# Tuning a nanobody against a PepSY domain-containing protein

The target, a PepSY domain-containing protein from Pseudomonadota: MNWIVAATLAGLIAAGSATAARAEQPGADWMPAEQVKQKLMQSGYTQITDLKADDGRWEGEGVKNGKKMDFHADPKTGAITNEKLDD

The starting nanobody: QVQLVESGGGLVQAGGSLRLSCAASERIDSFFWMGWFRQAPGKEREFVAAIFRIGGSTDYADSVKGRFTISRDNNKNTISLQMNSLKPEDTAVYYCAALRDEGGVYYLFDDYHWGQGTQVTVSS

Computed backbone of the complex, before any changes:
């Protein structure tokens, strides 16, 4: 009696792939990154060195008043929050 | 391709005034941000003033607030920087800069269009 072992390892190797980092994507209803960057510039940023979706909001890094800064931005309004020096 | 050409730099006594101008080779209403940076010898390039396309709002470095005024003339395709009450600390090369969002992920200094700069020297 021939029977094929359907345990063809499908569930076994997934552990490595399941731990691969997945970049969070901005929601379809979020303020686009372009508009968020422009709001940051209007608040006194002169460089935007990182901007990504994370923890359900825009998060990133930039330069303001010659200093490296970390920030969050509201996903809908682009309101800048949690601004702090990145020493 | 975008060319920015500064003019109006020179020597001036402390307390004096200068007006810088920056002419663009493309329509300036295509840039959401235009402004001025300056660089003294041995120092990093620092922000001075900016003017935004939407609303015409302006921003200034704390060190120049109340003394410097940025303005835009869409018909002449220029921005200007009126510099009053000049101090020796204002001595630097002044660079016109412009930023257009061309689909990049970041805004880095390499994303700006830069002029060649104009020297401002303030004697005591």
């Amino acid at each position: 009696m021939n029977w094929i072992v359907a345990a063809t390892l499908a569930g076994l190797i997934a552990a490595g792939s399941a731990t691969a980092a997945r970049a969070e994507q901005p929601g379809a209803d979020w303020m686009p990154a372009e508009q968020v960057k422009q709001k940051l510039m209007q608040s006194g940023y002169t460089q935007i060195t990182d901007l990504k979706a994370d923890d359900g909001r825009w998060e990133g890094e930039g330069v303001k008043n010659g200093k490296k800064m970390d920030f969050h931005a509201d996903p809908k309004t682009g309101a800048i929050t949690n601004e702090k020096l990145d020493d | 391709q975008v060319q920015l050409v500064e003019s109006g730099g020179g020597l001036v006594q402390a307390g004096g005034s200068l007006r810088l101008s920056c002419a663009a080779s493309e329509r300036i209403d295509s840039f959401f941000w235009m402004g001025w940076f300056r660089q003294a010898p041995g120092k990093e390039r620092e922000f001075v003033a900016a003017i935004f396309r939407i609303g015409g709002s302006t921003d200034y470095a704390d060190s120049v607030k109340g003394r410097f005024t940025i303005s835009r003339d869409n018909n002449k395709n220029t921005i200007s920087l009126q510099m009053n009450s000049l101090k020796p600390e204002d001595t630097a090369v002044y660079y016109c800069a412009a930023l257009r969002d061309e689909g990049g992920v970041y805004y880095l200094f390499d994303d700006y269009h830069w002029g060649q700069g104009t020297q401002v020297t303030v004697s005591s």

Numbering is sequential along each chain, not an antibody scheme. Every structure and binding outcome here was computed rather than measured.

The site paired a target helix, carrying Glu34, Lys37, Gln38, Met41 and Gln42, with a strand running from Thr46 to Asp50. The binder's CDR1 and CDR2 aromatics met the helix, while CDR3 followed the strand, with Tyr107 hydrogen-bonded to target Ile48, backbone to backbone. Each design was compared with the baseline, meaning the best sequence so far.

## 1. Leu99Phe + Gly104Asp + Tyr106His

When these CDR3 changes entered the starting nanobody, predicted binding declined sharply. Tyr106 had rested against target Thr49 and Asp50, Gly104's backbone had bonded to target Lys37, and Leu99 had grazed target Met41. The variant could not be placed reliably, leaving the cause unclear.

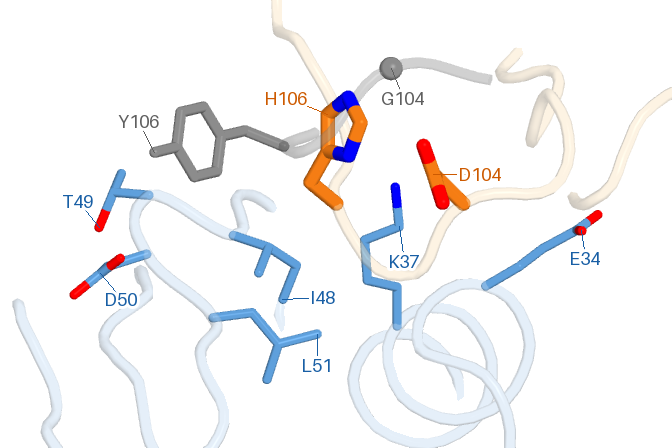
Tyr106His and Gly104Asp overlaid on the earlier pose near target Lys37, Thr49 and Asp50, with old side chains gray, new ones orange and target residues blue. In every panel, a dashed line is a polar contact in that particular model; the text counts only contacts that most of the models share.

## 2. Phe52Tyr + Tyr106Leu + Tyr107Leu + Tyr112Gln

This design underperformed the baseline in the prediction. The pose shifted: Leu106 took over the backbone pairing with target Ile48, and Leu107 moved to target Gln47. Gln112 lost the tyrosine's hydrogen bond to the target's Thr46 backbone, and the framework left Thr46 too. Those losses may have outweighed Tyr52 reaching target Gln38 and a new salt bridge from binder Arg53 to target Glu34.

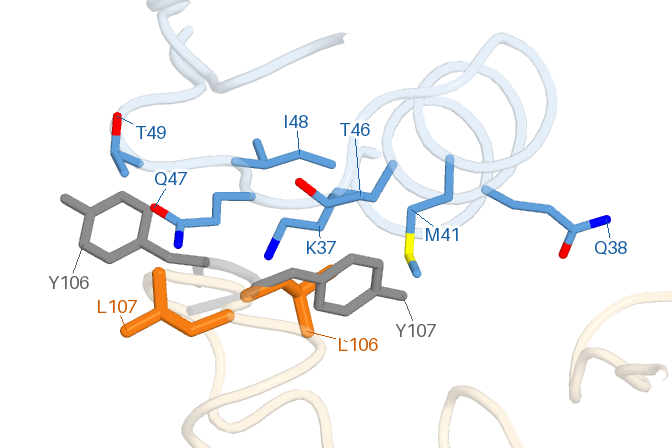
Tyr106Leu and Tyr107Leu near target Lys37, Gln47 and Ile48.

## 3. Tyr106Asp + Phe109Leu + Asp111Lys + Tyr112Phe

The sequence containing these changes was predicted to bind much more loosely. No dependable pose emerged. Asp106 would put a negative charge near target Asp50, and Phe112 lacks the hydroxyl for bonding to target Thr46, so both were suspects. Phe109 had covered target Gln47, while Asp111 had no steady partner.

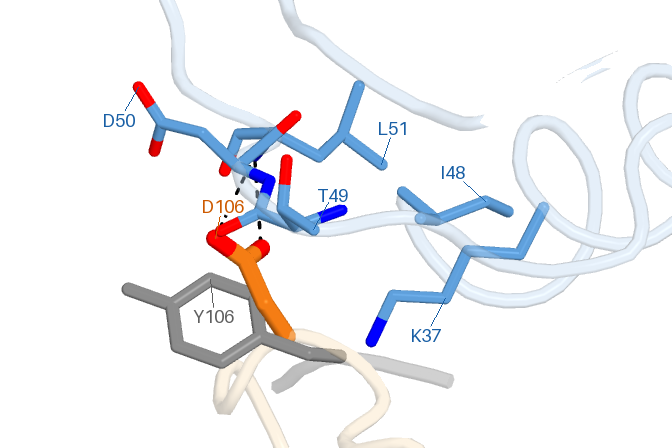
Tyr106Asp near target Thr49 and Asp50.

## 4. Phe32Glu + Trp33Val + Tyr106Ile + Tyr107Val

The way I read the prediction, this set was a gain for binding. Ile106 stayed against target Asp50, and Val107 kept the backbone pairing with target Ile48 while leaning on Gln47. Both are beta-branched, which plausibly suited an extended loop lying along a strand.

In CDR1, Glu32 still met target Met41, but Val33 only brushed it. Framework Phe47 reached target Asn65 and Gly66, and binder Asp101 no longer crowded the like-charged target Glu34. No single change could claim the credit, and all four entered the baseline.

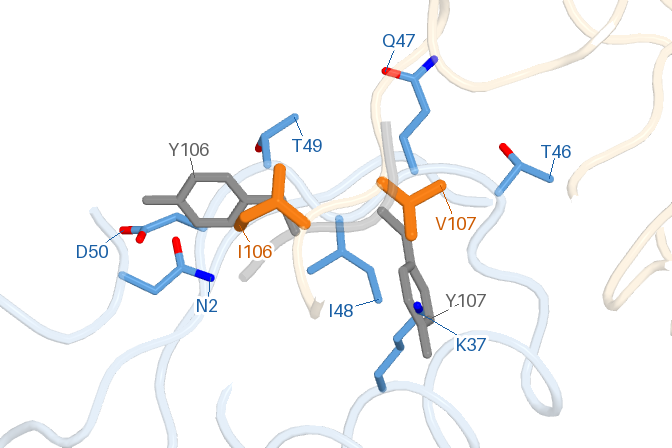
Tyr107Val and Tyr106Ile along target Gln47, Ile48 and Asp50.

## 5. Glu32Phe + Val105Ser + Ile106Asp

Predicted binding after these changes was much weaker. The pose moved, and restored Phe32 spread across the target helix. Ser105 gave up valine's contacts with target Ala33 and Glu34, pairing with the Asp50 and Leu51 backbone instead, while Asp106 also bonded to Asp50's backbone. Apparently, new hydrogen bonds did not repay the loss of two hydrophobic side chains.

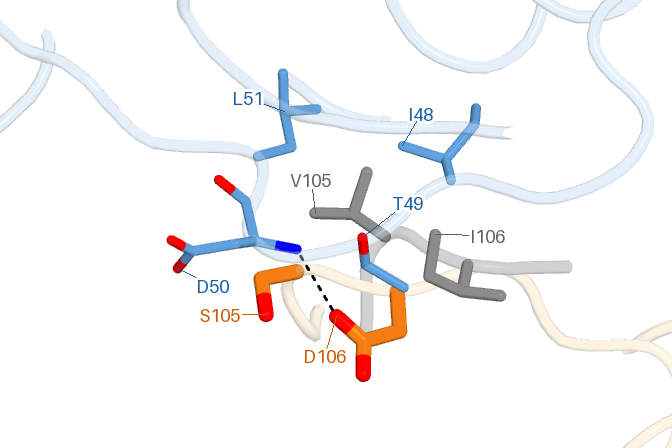
Val105Ser and Ile106Asp near target Asp50 and Leu51, with the old binder laid onto the new pose.

## 6. Gly103Thr + Ile106Phe + Tyr112Phe

With these changes introduced, computed binding fell steeply. The model found no convincing arrangement. Gly103, at the edge of target Glu34, may have given CDR3 needed flexibility. The design also put a ring in place of Ile106 beside target Asp50 and removed Tyr112's hydroxyl.

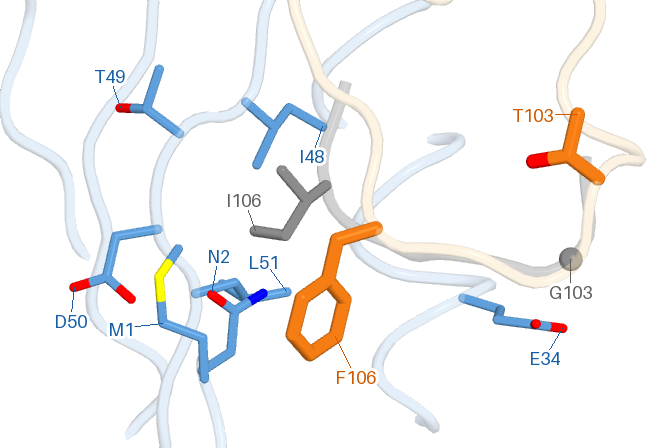
Ile106Phe and Gly103Thr overlaid on the earlier pose near target Glu34 and Asp50.

## 7. Val33Leu + Ile54Thr + Phe109Ser

The binder carrying this trio fell far short of the baseline in predicted binding. Its placement was uncertain. The original residues had only skimmed the target, Val33 at Met41, Ile54 at Gln38 and Gln42, and Phe109 at Gln47, so the contacts did not explain the drop.

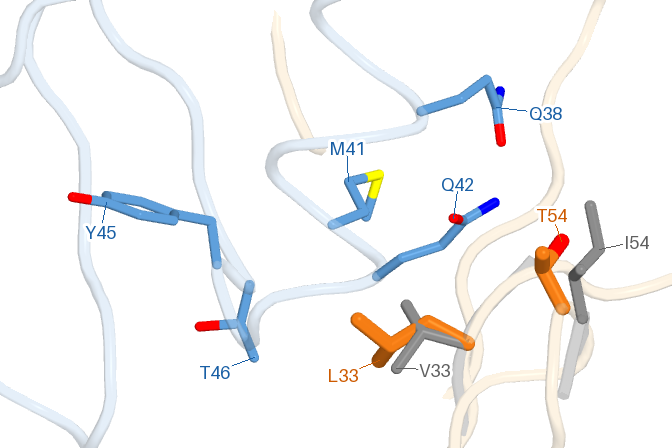
Val33Leu and Ile54Thr overlaid on the earlier pose near target Gln38, Met41 and Gln42.

## 8. Ala50Leu + Leu99Phe + Gly104Lys

This sequence was predicted to bind more tightly. In CDR2, Leu50 sat against target Thr46, which alanine had hardly reached. Phe99 kept the contact with target Met41, and Lys104 kept the backbone bond to target Lys37. Elsewhere, binder Phe109 gained a backbone bond to target Gln47, and Phe52 recovered target Gln42.

Larger hydrophobic side chains may have filled the interface better, though none was tested alone. All three changes were carried forward.

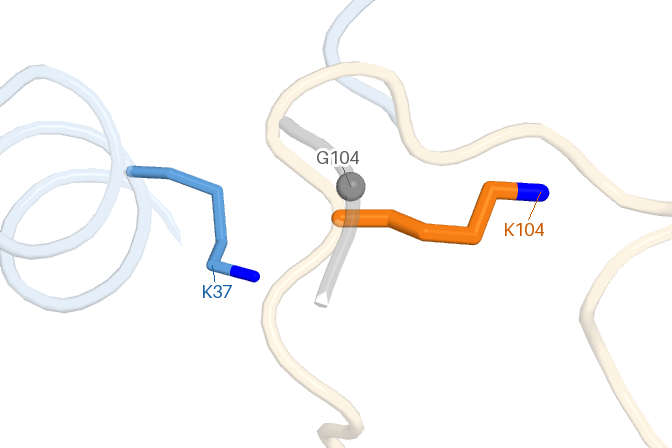
Gly104Lys beside target Lys37.

## 9. Val33Tyr + Gly103Lys + Leu108Ser

As I see it, these changes were a heavy loss for predicted binding. No trustworthy complex formed in the model. Serine would offer less surface to target Thr49 than Leu108 had, and Lys103 would add a positive charge near target Lys37. Tyr33 also brought bulk where valine had grazed target Met41.

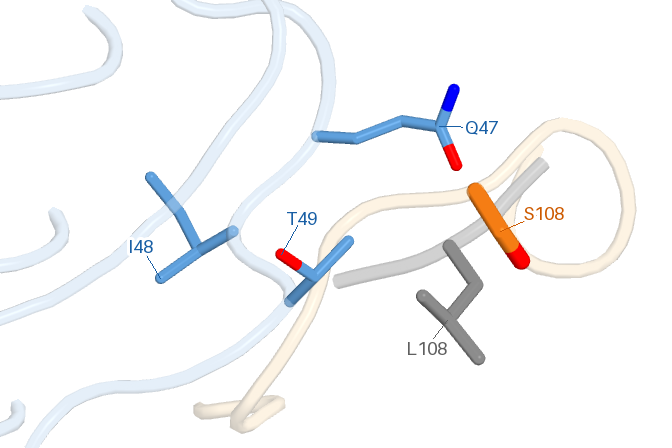
Leu108Ser overlaid on the earlier pose near target Thr49.

## 10. Phe99Leu + Lys104Gly + Val107Phe + Phe109Leu

Computed binding after this set was weaker. Phe107 touched more of the target, adding Thr46 and Gln47, and Gly104 retained the bond to target Lys37. However, Leu99 loosened against target Met41 and Leu109 lost the backbone bond to Gln47. A broader footprint at 107 seemingly could not compensate.

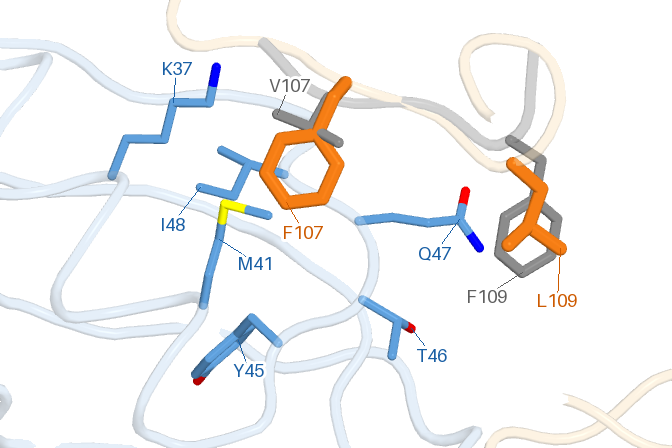
Val107Phe and Phe109Leu near target Met41, Gln47 and Ile48.

## 11. Phe52His + Ile54Leu + Tyr112Thr

When these changes went into the baseline, predicted binding dropped a long way. The pose was unresolved. Histidine is more polar than the Phe52 that had covered target Met41 and Gln42, and threonine was probably too short to copy Tyr112's bond to target Thr46. Ile54 had been peripheral.

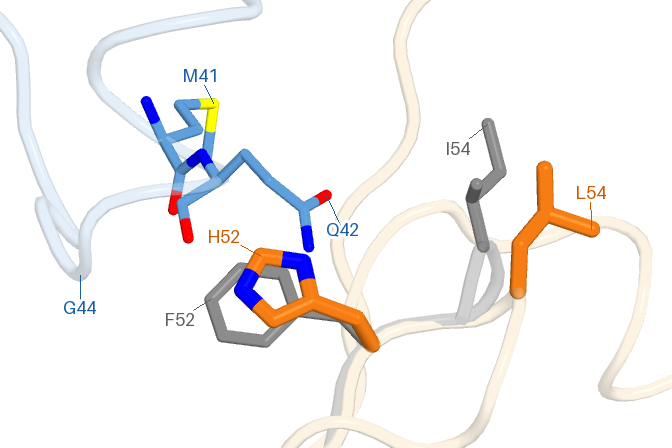
Phe52His and Ile54Leu overlaid on the earlier pose near target Met41 and Gln42.

## 12. Phe52Ile + Phe99Arg + Gly103Ala + Leu108Met

This design badly underperformed the baseline in modelled binding. With no credible pose, I could only infer that removing both rings from target Met41 was costly, especially with charged Arg99 facing that greasy side chain. Changes beside target Glu34 (position 103) and Thr49 (position 108) could also have contributed.

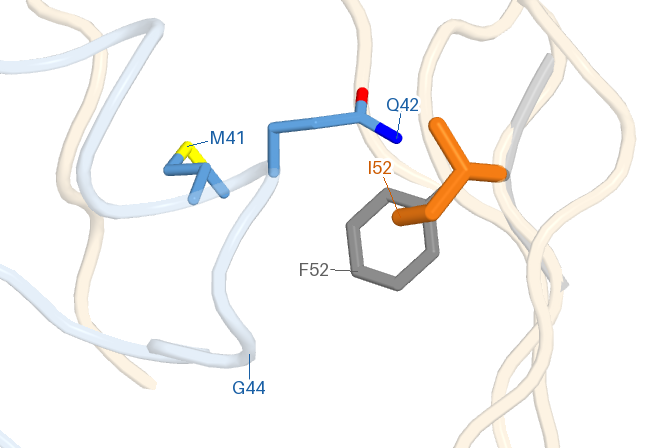
Phe52Ile overlaid on the earlier pose near target Met41 and Gln42.

## 13. Phe52Leu + Ile54Met + Leu108Phe

The sequence with these changes was expected to bind far more loosely. Leu52 lost target Met41 and scarcely reached Gln42, while Met54 made no lasting contact. Phe108 skimmed the target strand instead of settling on Thr49. Every swap stayed hydrophobic, suggesting that shape mattered as well.

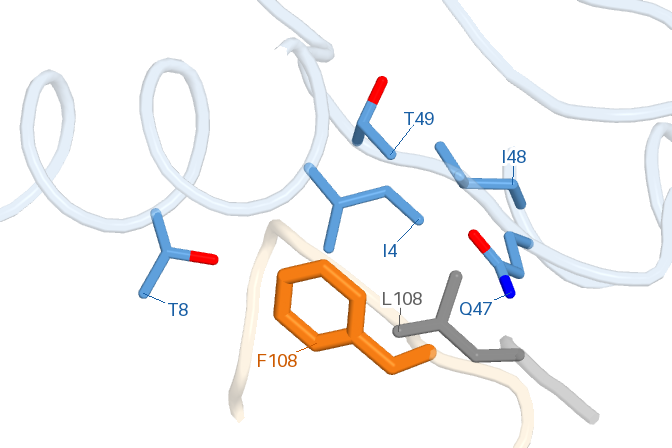
Leu108Phe near target Gln47 and Thr49.

## 14. Lys104Asp + Leu108Val + Phe109Tyr

To my eye, this set was roughly a non-event for predicted binding. Asp104 kept the backbone bond to target Lys37 despite the charge reversal. Tyr109 preserved the contacts with target Gln47 and added a hydrogen bond to Thr46, perhaps offsetting Val108's lighter touch on target Thr49. The baseline stayed.

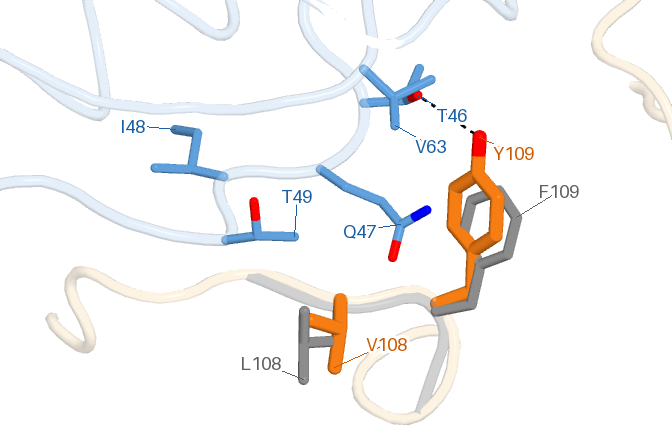
Phe109Tyr and Leu108Val near target Thr46, Gln47 and Thr49.

## 15. Asp101Leu + Ile106Leu + Phe109Gln

Binding after these changes was predicted to be far weaker. Asp101 had formed a salt bridge with target Lys37 and a hydrogen bond with Gln38, neither of which leucine's side chain could supply. The pose shifted, and binder Val105 left target Ala33, Glu34 and Leu51. Leu106 touched more of the strand and Gln109 bonded to target Gln47, apparently without making up the difference.

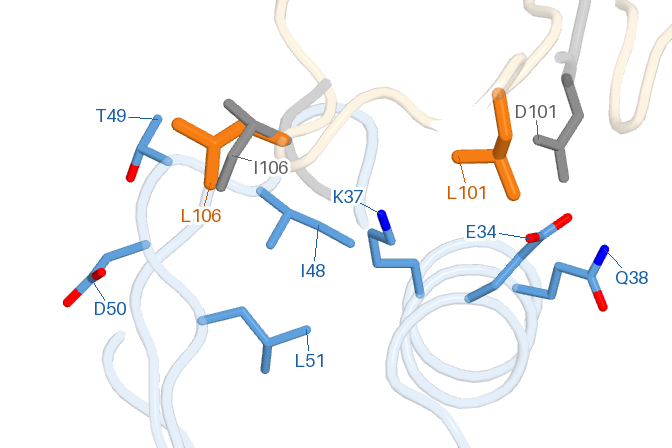
Ile106Leu and Asp101Leu near target Lys37, Gln38 and Asp50.

## 16. Leu50Ile + Phe52Trp + Ser57Gln + Ile106Ala

Introducing this set made computed binding decline severely. Trp52 kept target Met41 and Gln42, and Gln57 remained marginal. Ile50 drew back from target Thr46, Ala106 lost target Asp50, and binder Phe109 lost its backbone bond to target Gln47. A looser fit along the strand seemed the likeliest cause.

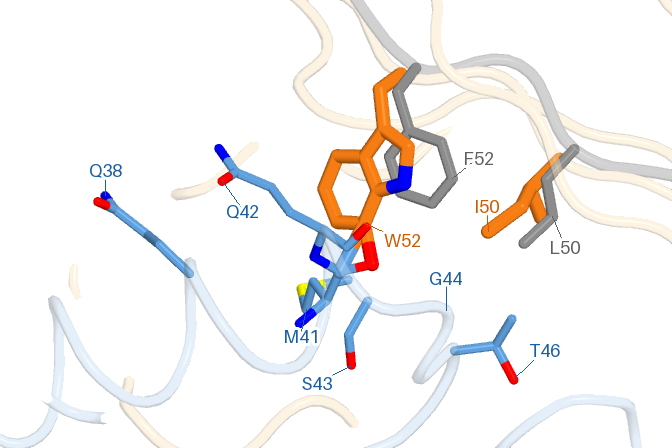
Phe52Trp and Leu50Ile near target Met41, Gln42 and Thr46.

## 17. Arg53Lys + Phe109Leu + Asp111Lys

The binder with these changes trailed the baseline in predicted binding. Positions 53 and 111 had no steady target partner before or after. Leu109 still touched target Gln47 but lost the backbone bond, as in design 10, hinting that a ring helped position this backbone. Indirect effects of the lysines remained possible.

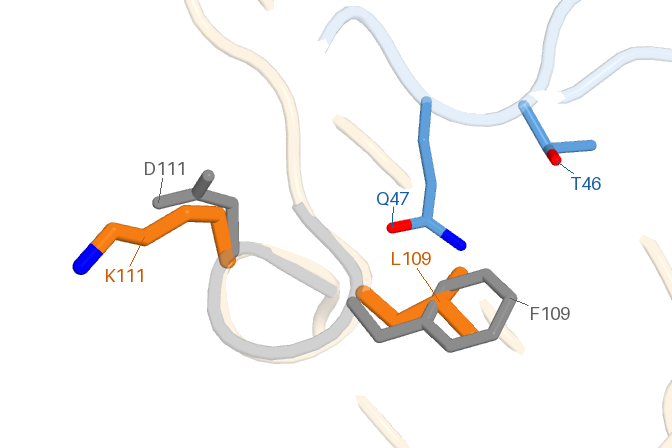
Phe109Leu and Asp111Lys near target Thr46 and Gln47.

## 18. Asp59Asn + Phe99Tyr + Ile106Val + Phe109Asn

This sequence bound more loosely in the prediction. Asn59, Tyr99 and Asn109 made hydrogen bonds to the target's Gln42 backbone, Lys37 and Gln47, respectively. Yet position 99 left target Met41, Val106 lost target Asp50, and binder Asp101 lost its bond to target Gln38. Trading close packing for polar contacts again appeared unprofitable.

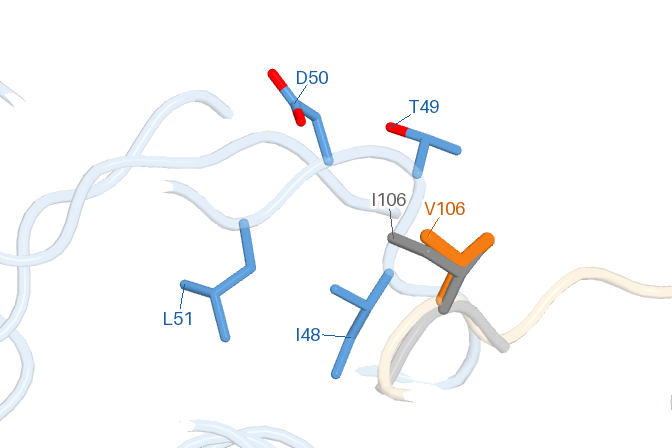
Ile106Val near target Ile48, Thr49 and Asp50.

## What the target wants from a binder

The best sequence was design 8: QVQLVESGGGLVQAGGSLRLSCAASERIDSFEVMGWFRQAPGKEREFVALIFRIGGSTDYADSVKGRFTISRDNNKNTISLQMNSLKPEDTAVYYCAAFRDEGKVIVLFDDYHWGQGTQVTVSS

It combined Phe32Glu + Trp33Val + Tyr106Ile + Tyr107Val with Ala50Leu + Leu99Phe + Gly104Lys. It was predicted to bind far better than the start, with a confidently modelled interface.

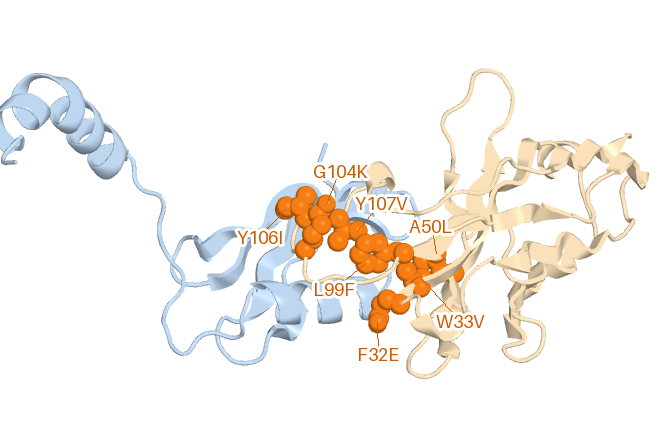
The final complex, with the target pale blue, the binder pale orange and side chains that differ from the start as orange spheres.

Because changes came in groups, these preferences are inferences. Along the target strand, the predictions favored hydrophobic binder residues of the right shape: Leu50 at Thr46, Ile106 at Asp50, Leu108 at Thr49, and Val107 pairing with the Ile48 backbone. They also favored phenylalanine or tyrosine at 109 against Gln47, and Tyr112 bonding to the Thr46 backbone.

On the target helix, they favored binder Phe52 and Phe99 around Met41, Asp101 opposite Lys37 and Gln38, and Val105 against Ala33, Glu34 and nearby Leu51. Position 104 bonded through its backbone and looked tolerant of either charge.

The predictions argued against aspartate or alanine at 106, against replacing Phe52, Gly103 or Tyr112, and against giving up snug hydrophobic contact merely to add hydrogen bonds.